User: What surface does the binder cover on this target, a bacteriocin immunity protein from Ligilactobacillus equi?

Target: MKHEERLAELNNKLGAFYEALDNETAQALVREAYYQINQGSPQANYHAIPQAMQELKRGLGTLSMRRANYLTGQSALLWRELEPYTRQSFLQNIGLARGYFG

Starting nanobody: EVQLVESGGGLVQPGGSLRLSCAASGGTISDNSVGWFRQAPGKEREFVAAIYSRIDLIAYADSVKGRFTISADNSKNTAYLQMNSLKPEDTAVYYCAKQSNYGRYDWGQGTLVTVSS

Structure prediction before any mutation:
């Protein structure tokens, strides 16, 4: 229940980010991240979050090499809310990551 | 301590071709955005091409699209820039860059490309 609420919050932020982008390549990156975190069981989806979000971040970084103003206004604000989901420590703090320390 | 070493520059006639290499050590190409930039004498450094090979994402400057091809060989930890149909305005020092953090780059030392009759 808590995990489902947290994933729904992430999904909503991804949807808003998608709508705020003005570039089809950037939107495709968001769509791919959304696909990776929603195609399986709840447990598989939660496990996929750090890698999916890191790939989104790196893809946006690649596009920003070409055009520095890739994120503007609303999309820049929404990215600030999304970027923490790329970090395992943040995901553990909000209950969206499985930690295993042997 | 990431190192990038460019090679493959030289003198070539208009219409000719060169292939530049960017060999990385101390980090992996596949985990990072890698780009080529160039700087002509008296001009600002400008973007040429970039690749994030994990997901096959590629971007080009409009001035080189259709003539240059960026690629990566992850087994050799090397990125390449195939430059075809070279023009005198492509004359520049070409730099390889790896993005280490958002907005932070590690740069190579550069390789000179001269396109002249």
């Amino acid at each position: 229940m808590k995990h489902e609420e947290r994933l729904a919050e992430l999904n909503n932020k991804l949807g808003a980010f998608y709508e705020a982008l003005d570039n089809e390549t950037a939107q495709a990156l968001v769509r791919e991240a959304y696909y990776q975190i929603n195609q399986g069981s709840p447990q598989a989806n939660y496990h996929a979050i750090p890698q999916a979000m890191q790939e989104l971040k790196r893809g946006l970084g690649t596009l920003s090499m070409r055009r520095a103003n890739y994120l503007t206004g609303q999309s820049a604000l929404l990215w600030r809310e999304l970027e923490p989901y790329t970090r395992q420590s943040f995901l553990q703090n909000i209950g969206l990551a499985r930690g295993y320390f042997g | 301590e990431v190192q990038l070493v460019e090679s493959g520059g030289g003198l070539v006639q208009p219409g000719g071709s060169l292939r530049l290499s960017c060999a990385a050590s101390g980090g992996t190409i596949s985990d990072n955005s890698v780009g080529w930039f160039r700087q002509a004498p008296g001009k600002e450094r400008e973007f040429v091409a970039a690749i994030y090979s994990r997901i096959d994402l590629i971007a080009y400057a409009d001035s080189v699209k259709g003539r240059f091809t960026i690629s990566a060989d992850n087994s050799k930890n090397t990125a390449y820039l195939q430059m075809n149909s070279l023009k005198p305005e492509d004359t520049a020092v070409y730099y390889c860059a790896k993005q280490s953090n958002y907005g932070r780059y590690d740069w190579g030392q550069g390789t000179l490309v001269t396109v002249s009759s």

Reply: It covers a helical patch, chiefly target residues E55 through R66, with L29 alongside. Numbering runs sequentially along each chain, without an antibody scheme. The complexes are models, and every outcome is a prediction rather than a measurement.

User: The first round makes the change S33Y in the nanobody's CDR1. What happens?

Reply: S33 hydrogen-bonds to the target's R58 backbone and to T62, and rests against T62 and M65. The variant is expected to be a weaker binder, so the start remains the working design. No reliable pose emerges, perhaps because the ring is too large for serine's place.

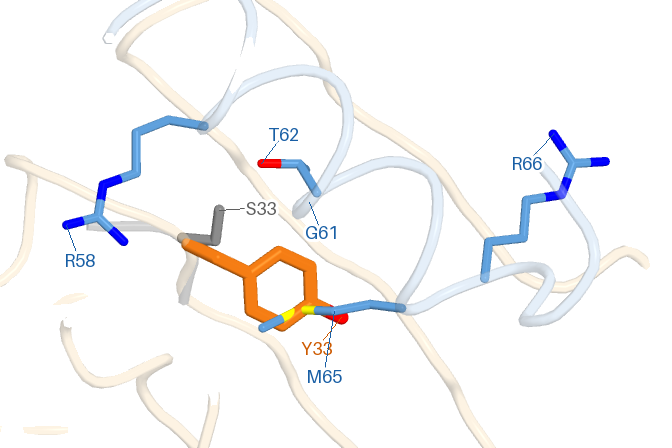
S33Y is overlaid on the earlier pose near target R58, T62 and M65, with the old side chain gray, the new one orange and target residues blue. These views use one predicted model apiece and draw its polar contacts as dashes; some don't hold up in repeat predictions, and the text doesn't count them.

User: What about Y52F in CDR2?

Reply: Y52 lies against target R58 and T62. Phenylalanine scores below it and leaves the binding mode uncertain. Only a hydroxyl is removed, and it has no hydrogen bond to the target here, so the contacts do not explain the loss.

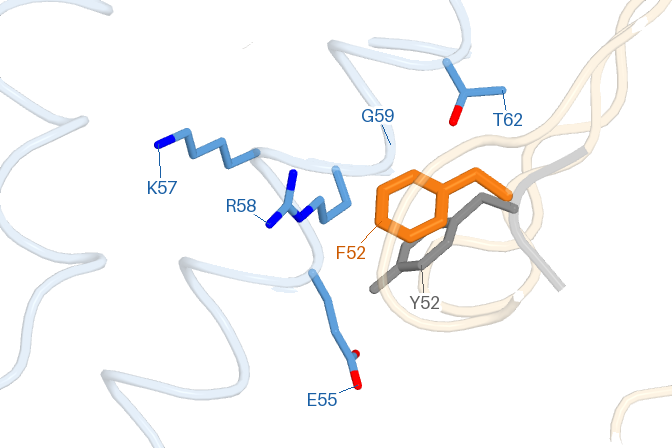
Y52F is overlaid on the earlier pose beside target E55, R58 and T62.

User: And S33D, Y52N, D56G and I58T together?

Reply: S33 and Y52 both meet target R58 and T62, while the CDR2 residues D56 and I58 have no consistent contact. The set is expected to reduce affinity. The model cannot place it dependably, and no single change can be blamed.

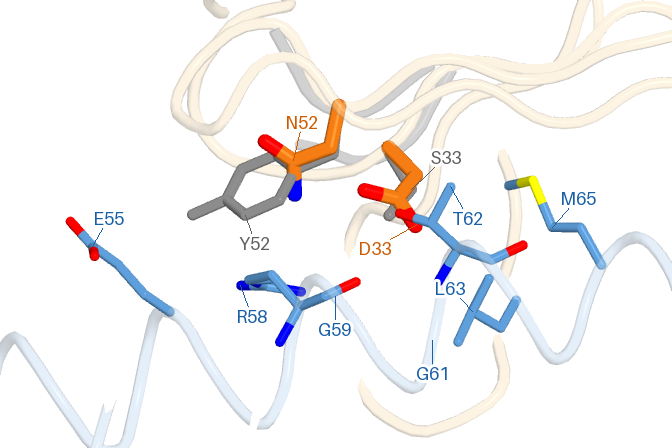
S33D and Y52N are overlaid on the earlier pose near target R58, G59 and T62.

User: Suppose S33D and Y52N come with V34L and Y105H instead?

Reply: Besides the two residues facing target R58 and T62, this alters V34 in CDR1, which grazes target M65, and Y105 in CDR3, which leans on it. The result is a predicted loss, with no settled pose. The shared pair may be responsible, though it is never tested alone.

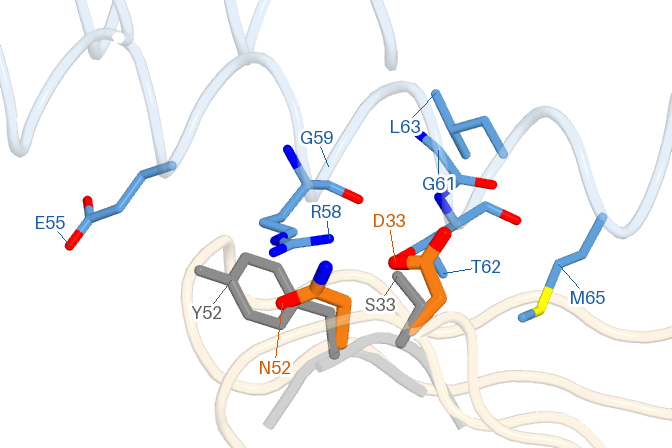
S33D and Y52N are overlaid on the earlier pose near target R58, T62 and M65.

User: How do S33Y, G35F, L57I and Y105V fare?

Reply: S33 and Y105 touch target M65, and G35 in CDR1 just reaches it. L57 in CDR2 contacts target L29, G59, T62 and L63. This combination scores below the working design and has no trustworthy pose. Two new rings could crowd M65, but S33Y is unfavorable even by itself.

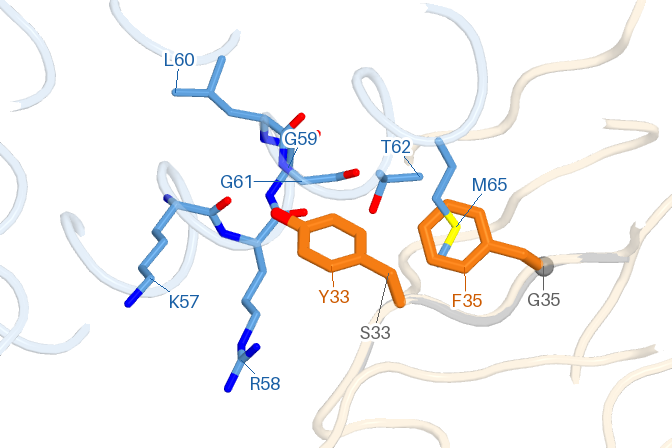
S33Y and G35F are overlaid on the earlier pose near target G61, T62 and M65.

User: What does Y102R do in CDR3?

Reply: Y102 only brushes target S64. Arginine is expected to reduce affinity, and the complex becomes uncertain. So light a contact explains little, although added positive charge may suit a patch bearing K57, R58 and R66 poorly.

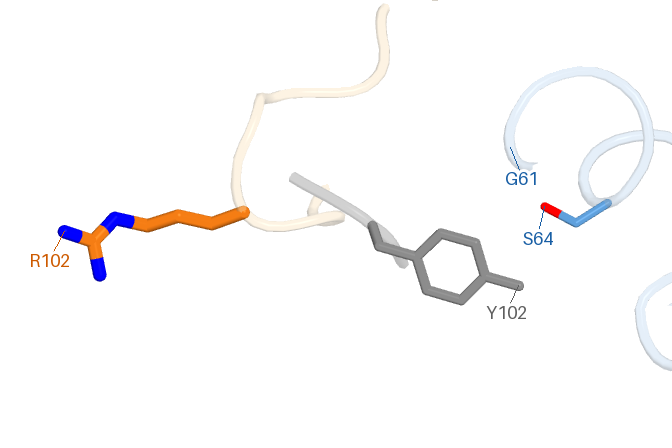
Y102R is overlaid on the earlier pose beside target G61 and S64.

User: And Y52K?

Reply: This replaces the ring lying on target R58 and T62. It is a predicted loss, without a dependable pose. Lysine could be repelled by R58, but since neutral phenylalanine also falls short, the position seems to favor tyrosine specifically.

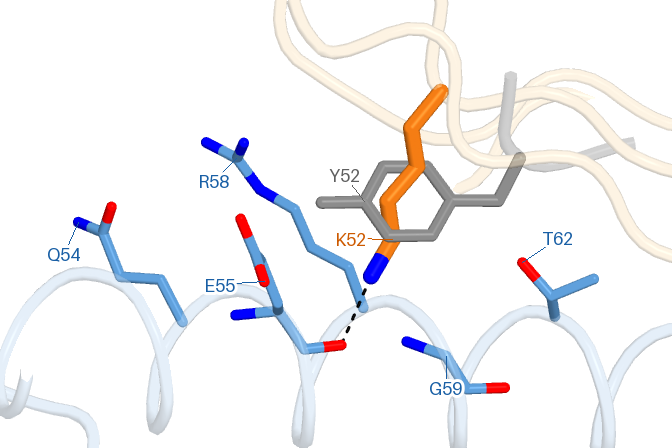
Y52K is shown with target E55, R58 and T62.

User: What comes of S33P?

Reply: Serine's hydrogen bonds to the target's R58 backbone and T62 are at stake, along with its contact with M65. The variant is expected to be a stronger binder and becomes the working design.

P33 fits against target R58, T62 and M65 without those bonds. Binder N32 gains a hydrogen bond to target R58 and binder Y52 gains one to target E55, while binder R54 stops packing against E55. Proline's compact ring may fill the space and stiffen CDR1 in a useful shape.

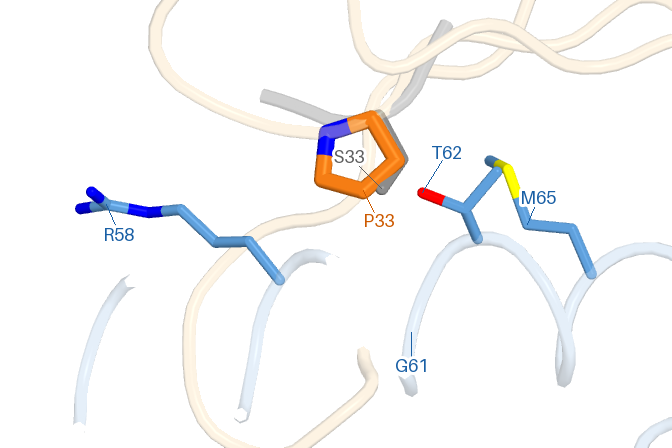
S33P is shown with target R58, G61, T62 and M65.

User: What about N101D in CDR3?

Reply: N101 makes only glancing contact with target K57. Aspartate brings a large predicted gain and is carried forward.

D101 forms a salt bridge with target R58, a hydrogen bond to target Q54 and a backbone hydrogen bond with target K57. Binder Q99 now hydrogen-bonds to target S64 and the G61 backbone, and framework residue F37 reaches target M65, though binder N32 loses its bond to R58. Aspartate is nearly the same size as asparagine, so its negative charge beside two basic residues is the likely cause.

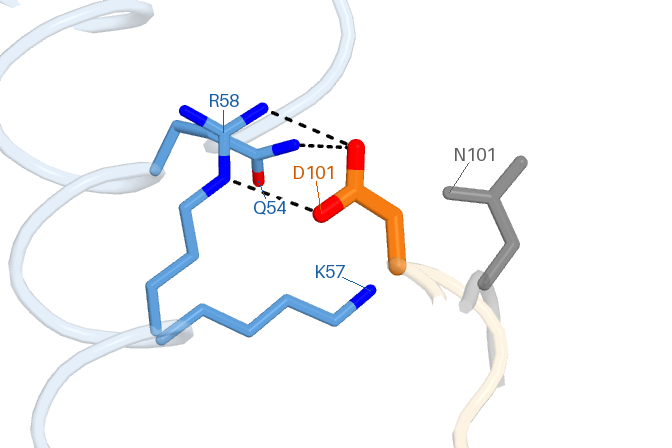
N101D is shown with target Q54, K57 and R58.

User: How does D31N in CDR1 compare?

Reply: D31 scarcely reaches target R58. Predicted affinity is essentially unchanged, and the working design keeps aspartate. N31 makes a backbone hydrogen bond with R58, which needs no particular side chain, so charge here seems to matter little.

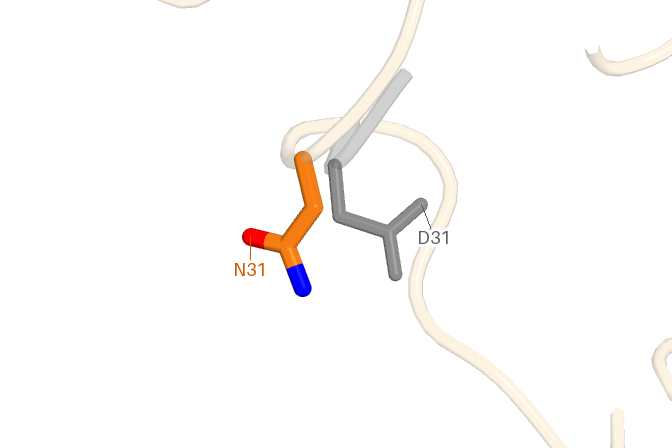
D31N is shown with no target residue close enough to be drawn.

User: And P33N?

Reply: In the working design, P33 sits against target R58 and T62. Asparagine scores below it, so proline stays.

N33 keeps both contacts and restores the hydrogen bonds that serine made. Binder I55, A59 and Q99 also gain contacts, but binder Y52 loses its bond to target E55 and its packing on T62. Proline's shape may be worth more than polar bonds, which must compete with water.

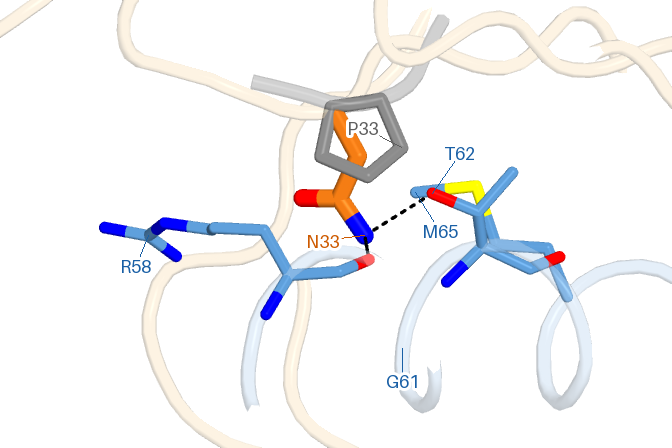
P33N is shown with target R58, G61, T62 and M65.

User: What happens with D31E, R54L, L57V and Q99R together?

Reply: D31 grazes target R58. R54 in CDR2 has a salt bridge with target E55 but sits near the like-charged R58. L57 touches target G59 and T62. Q99 in CDR3 lies against target G61 and M65, hydrogen-bonding to the G61 backbone and S64. Together the changes are expected to enhance affinity, and all four enter the working design.

E31 makes a backbone hydrogen bond with target R58, L54 rests on target E55, V57 touches only target T62, and R99 keeps glutamine's packing without its bonds. Binder I55 and A59 gain contact with target E55 and R66, respectively. Binder Y52 loses its E55 bond and T62 contact, and binder D101 loses its Q54 bond. Relief of the repulsion near R58 may help, but this round cannot divide the credit.

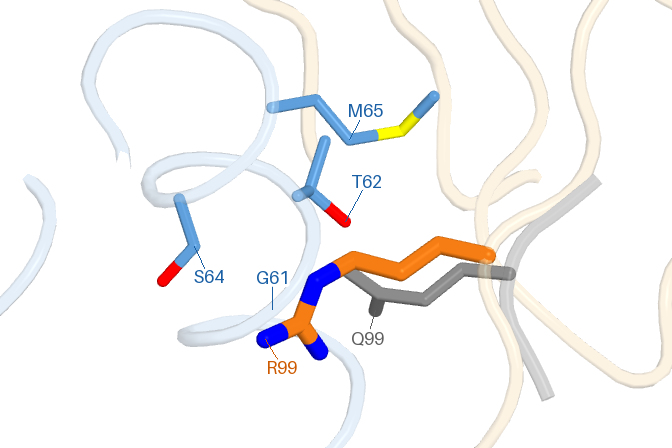
Q99R is shown with target G61, T62, S64 and M65.

User: What does A50R in CDR2 do?

Reply: A50 sits against target M65. The variant is expected to be a much weaker binder, and no credible pose emerges. A long, charged side chain probably cannot fit where a methyl group meets the methionine.

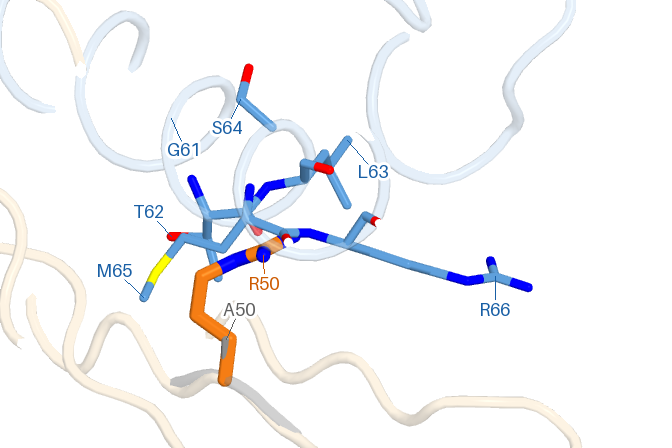
A50R is overlaid on the earlier pose near target T62, M65 and R66.

User: And V57L, restoring the original residue?

Reply: V57 contacts target T62. The reversal is a predicted loss, so valine stays. L57 reaches target G59 as well, but binder L54 loses contact with target E55. The shorter valine may let CDR2 settle better, and this comparison supports its own contribution in the present background.

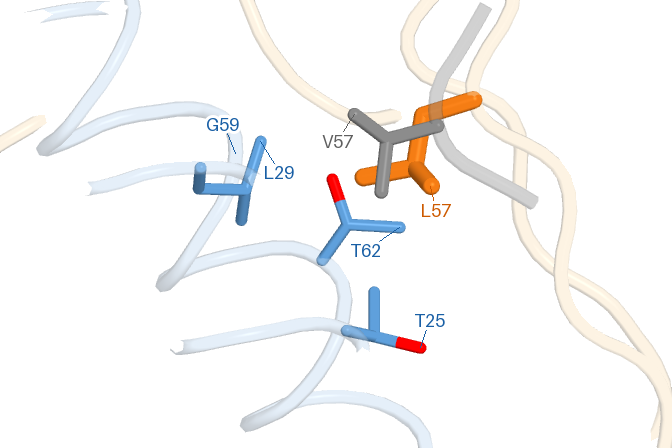
V57L is shown with target T25, L29, G59 and T62.

User: How does D101I fare?

Reply: D101 rests against target K57 and forms the salt bridge with R58. Isoleucine scores far below it. I101 only skims those two residues, probably because a hydrocarbon side chain offers their charges no partner.

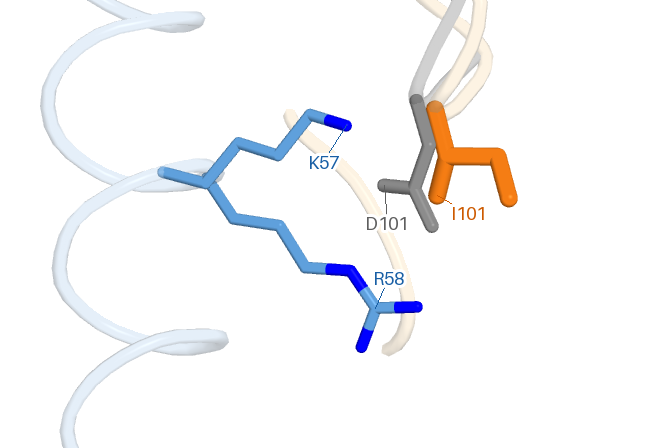
D101I is shown with target K57 and R58.

User: What about A97F, at the base of CDR3?

Reply: A97 has marginal contact with target M65. Phenylalanine is expected to reduce affinity sharply, and the pose becomes unreliable. The ring may crowd M65 or disturb the nanobody's own packing.

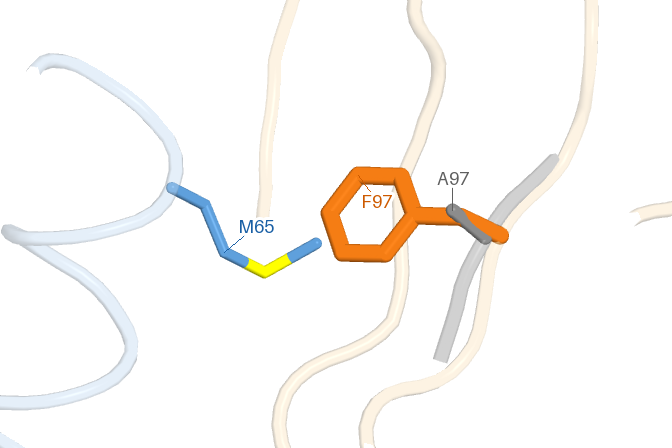
A97F is overlaid on the earlier pose beside target M65.

User: And P33Y?

Reply: P33 nestles against target R58 and T62. The change gives a large predicted loss and no stable placement. Tyrosine now falls short of both serine and proline, which suggests little room against the helix.

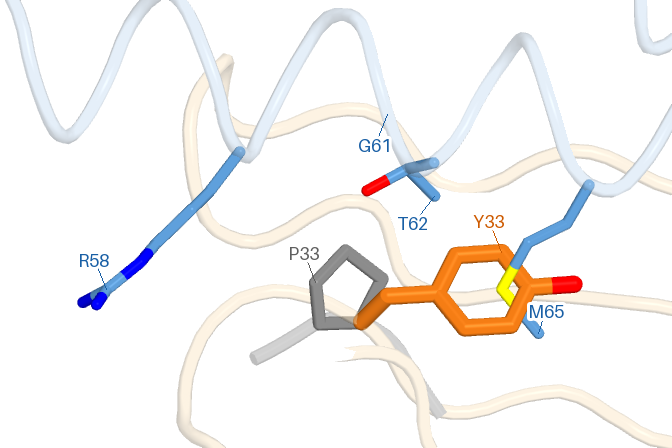
P33Y is overlaid on the earlier pose near target R58, T62 and M65.

User: What comes of A50S, I55F, R99K and Y105Q?

Reply: A50, R99 and Y105 all touch target M65, R99 also meets target G61, and I55 in CDR2 lies on target E55. The set scores far below the working design, with no convincing pose. It may erode the nonpolar surroundings of M65, but the individual effects are unresolved.

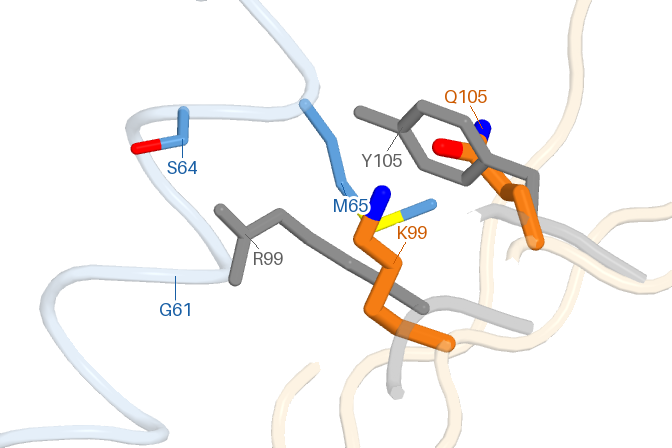
R99K and Y105Q are overlaid on the earlier pose near target G61, S64 and M65.

User: And D101T?

Reply: Aspartate here contacts target K57 and pairs with R58. Threonine is expected to make a much weaker binder, so aspartate stays. T101 touches R58 but cannot form the salt bridge. With asparagine and isoleucine also well behind, the negative charge appears to be what counts.

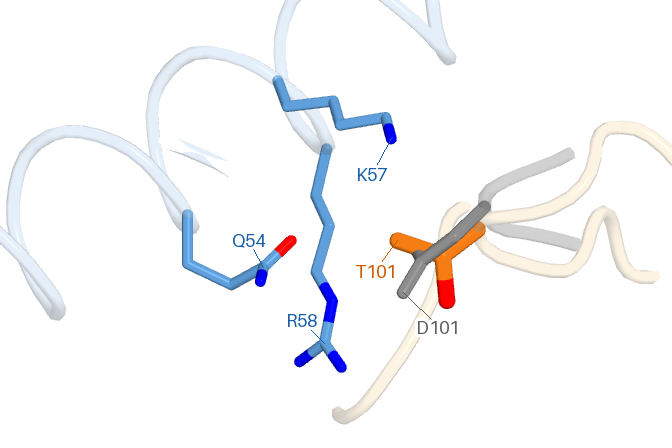
D101T is shown with target Q54, K57 and R58.

User: Which design is best overall?

Reply: It carries D31E, S33P, R54L, L57V, Q99R and N101D. It is expected to be a much stronger binder than the start, and its interface is modeled with confidence.

Final nanobody: EVQLVESGGGLVQPGGSLRLSCAASGGTISENPVGWFRQAPGKEREFVAAIYSLIDVIAYADSVKGRFTISADNSKNTAYLQMNSLKPEDTAVYYCAKRSDYGRYDWGQGTLVTVSS

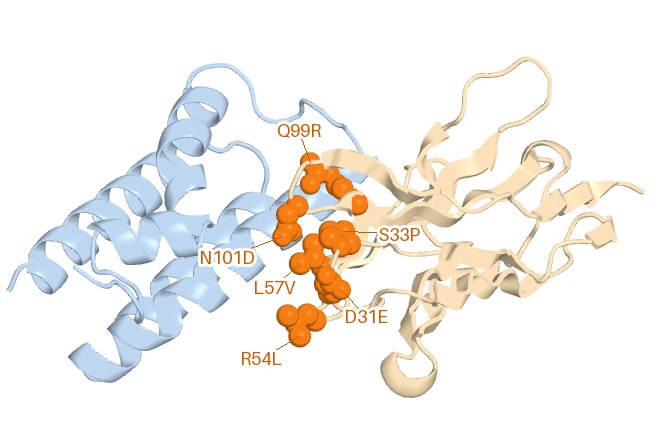
The whole final complex is shown with the target pale blue, the binder pale orange and the side chains that differ from the start as orange spheres.

User: So what does this target want from a binder?

Reply: The predictions most clearly favor an acidic side chain beside target K57 and R58, supplied by binder D101. Against target R58 and T62 they favor compact proline at binder position 33, with tyrosine at 52 and valine at 57 along the same helix. Binder position 31 seems more tolerant.

Target M65 is surrounded by binder F37, F47, A50, R99 and Y105, suggesting a need for close, largely nonpolar packing. Binder L54 and I55 cover target E55, and framework D62 forms a salt bridge with target R66, though none of these three is tested alone.

The predictions argue against bulky side chains at binder positions 33, 50 and 97, against replacing Y52, against arginine at 102, and against losing the negative charge at 101.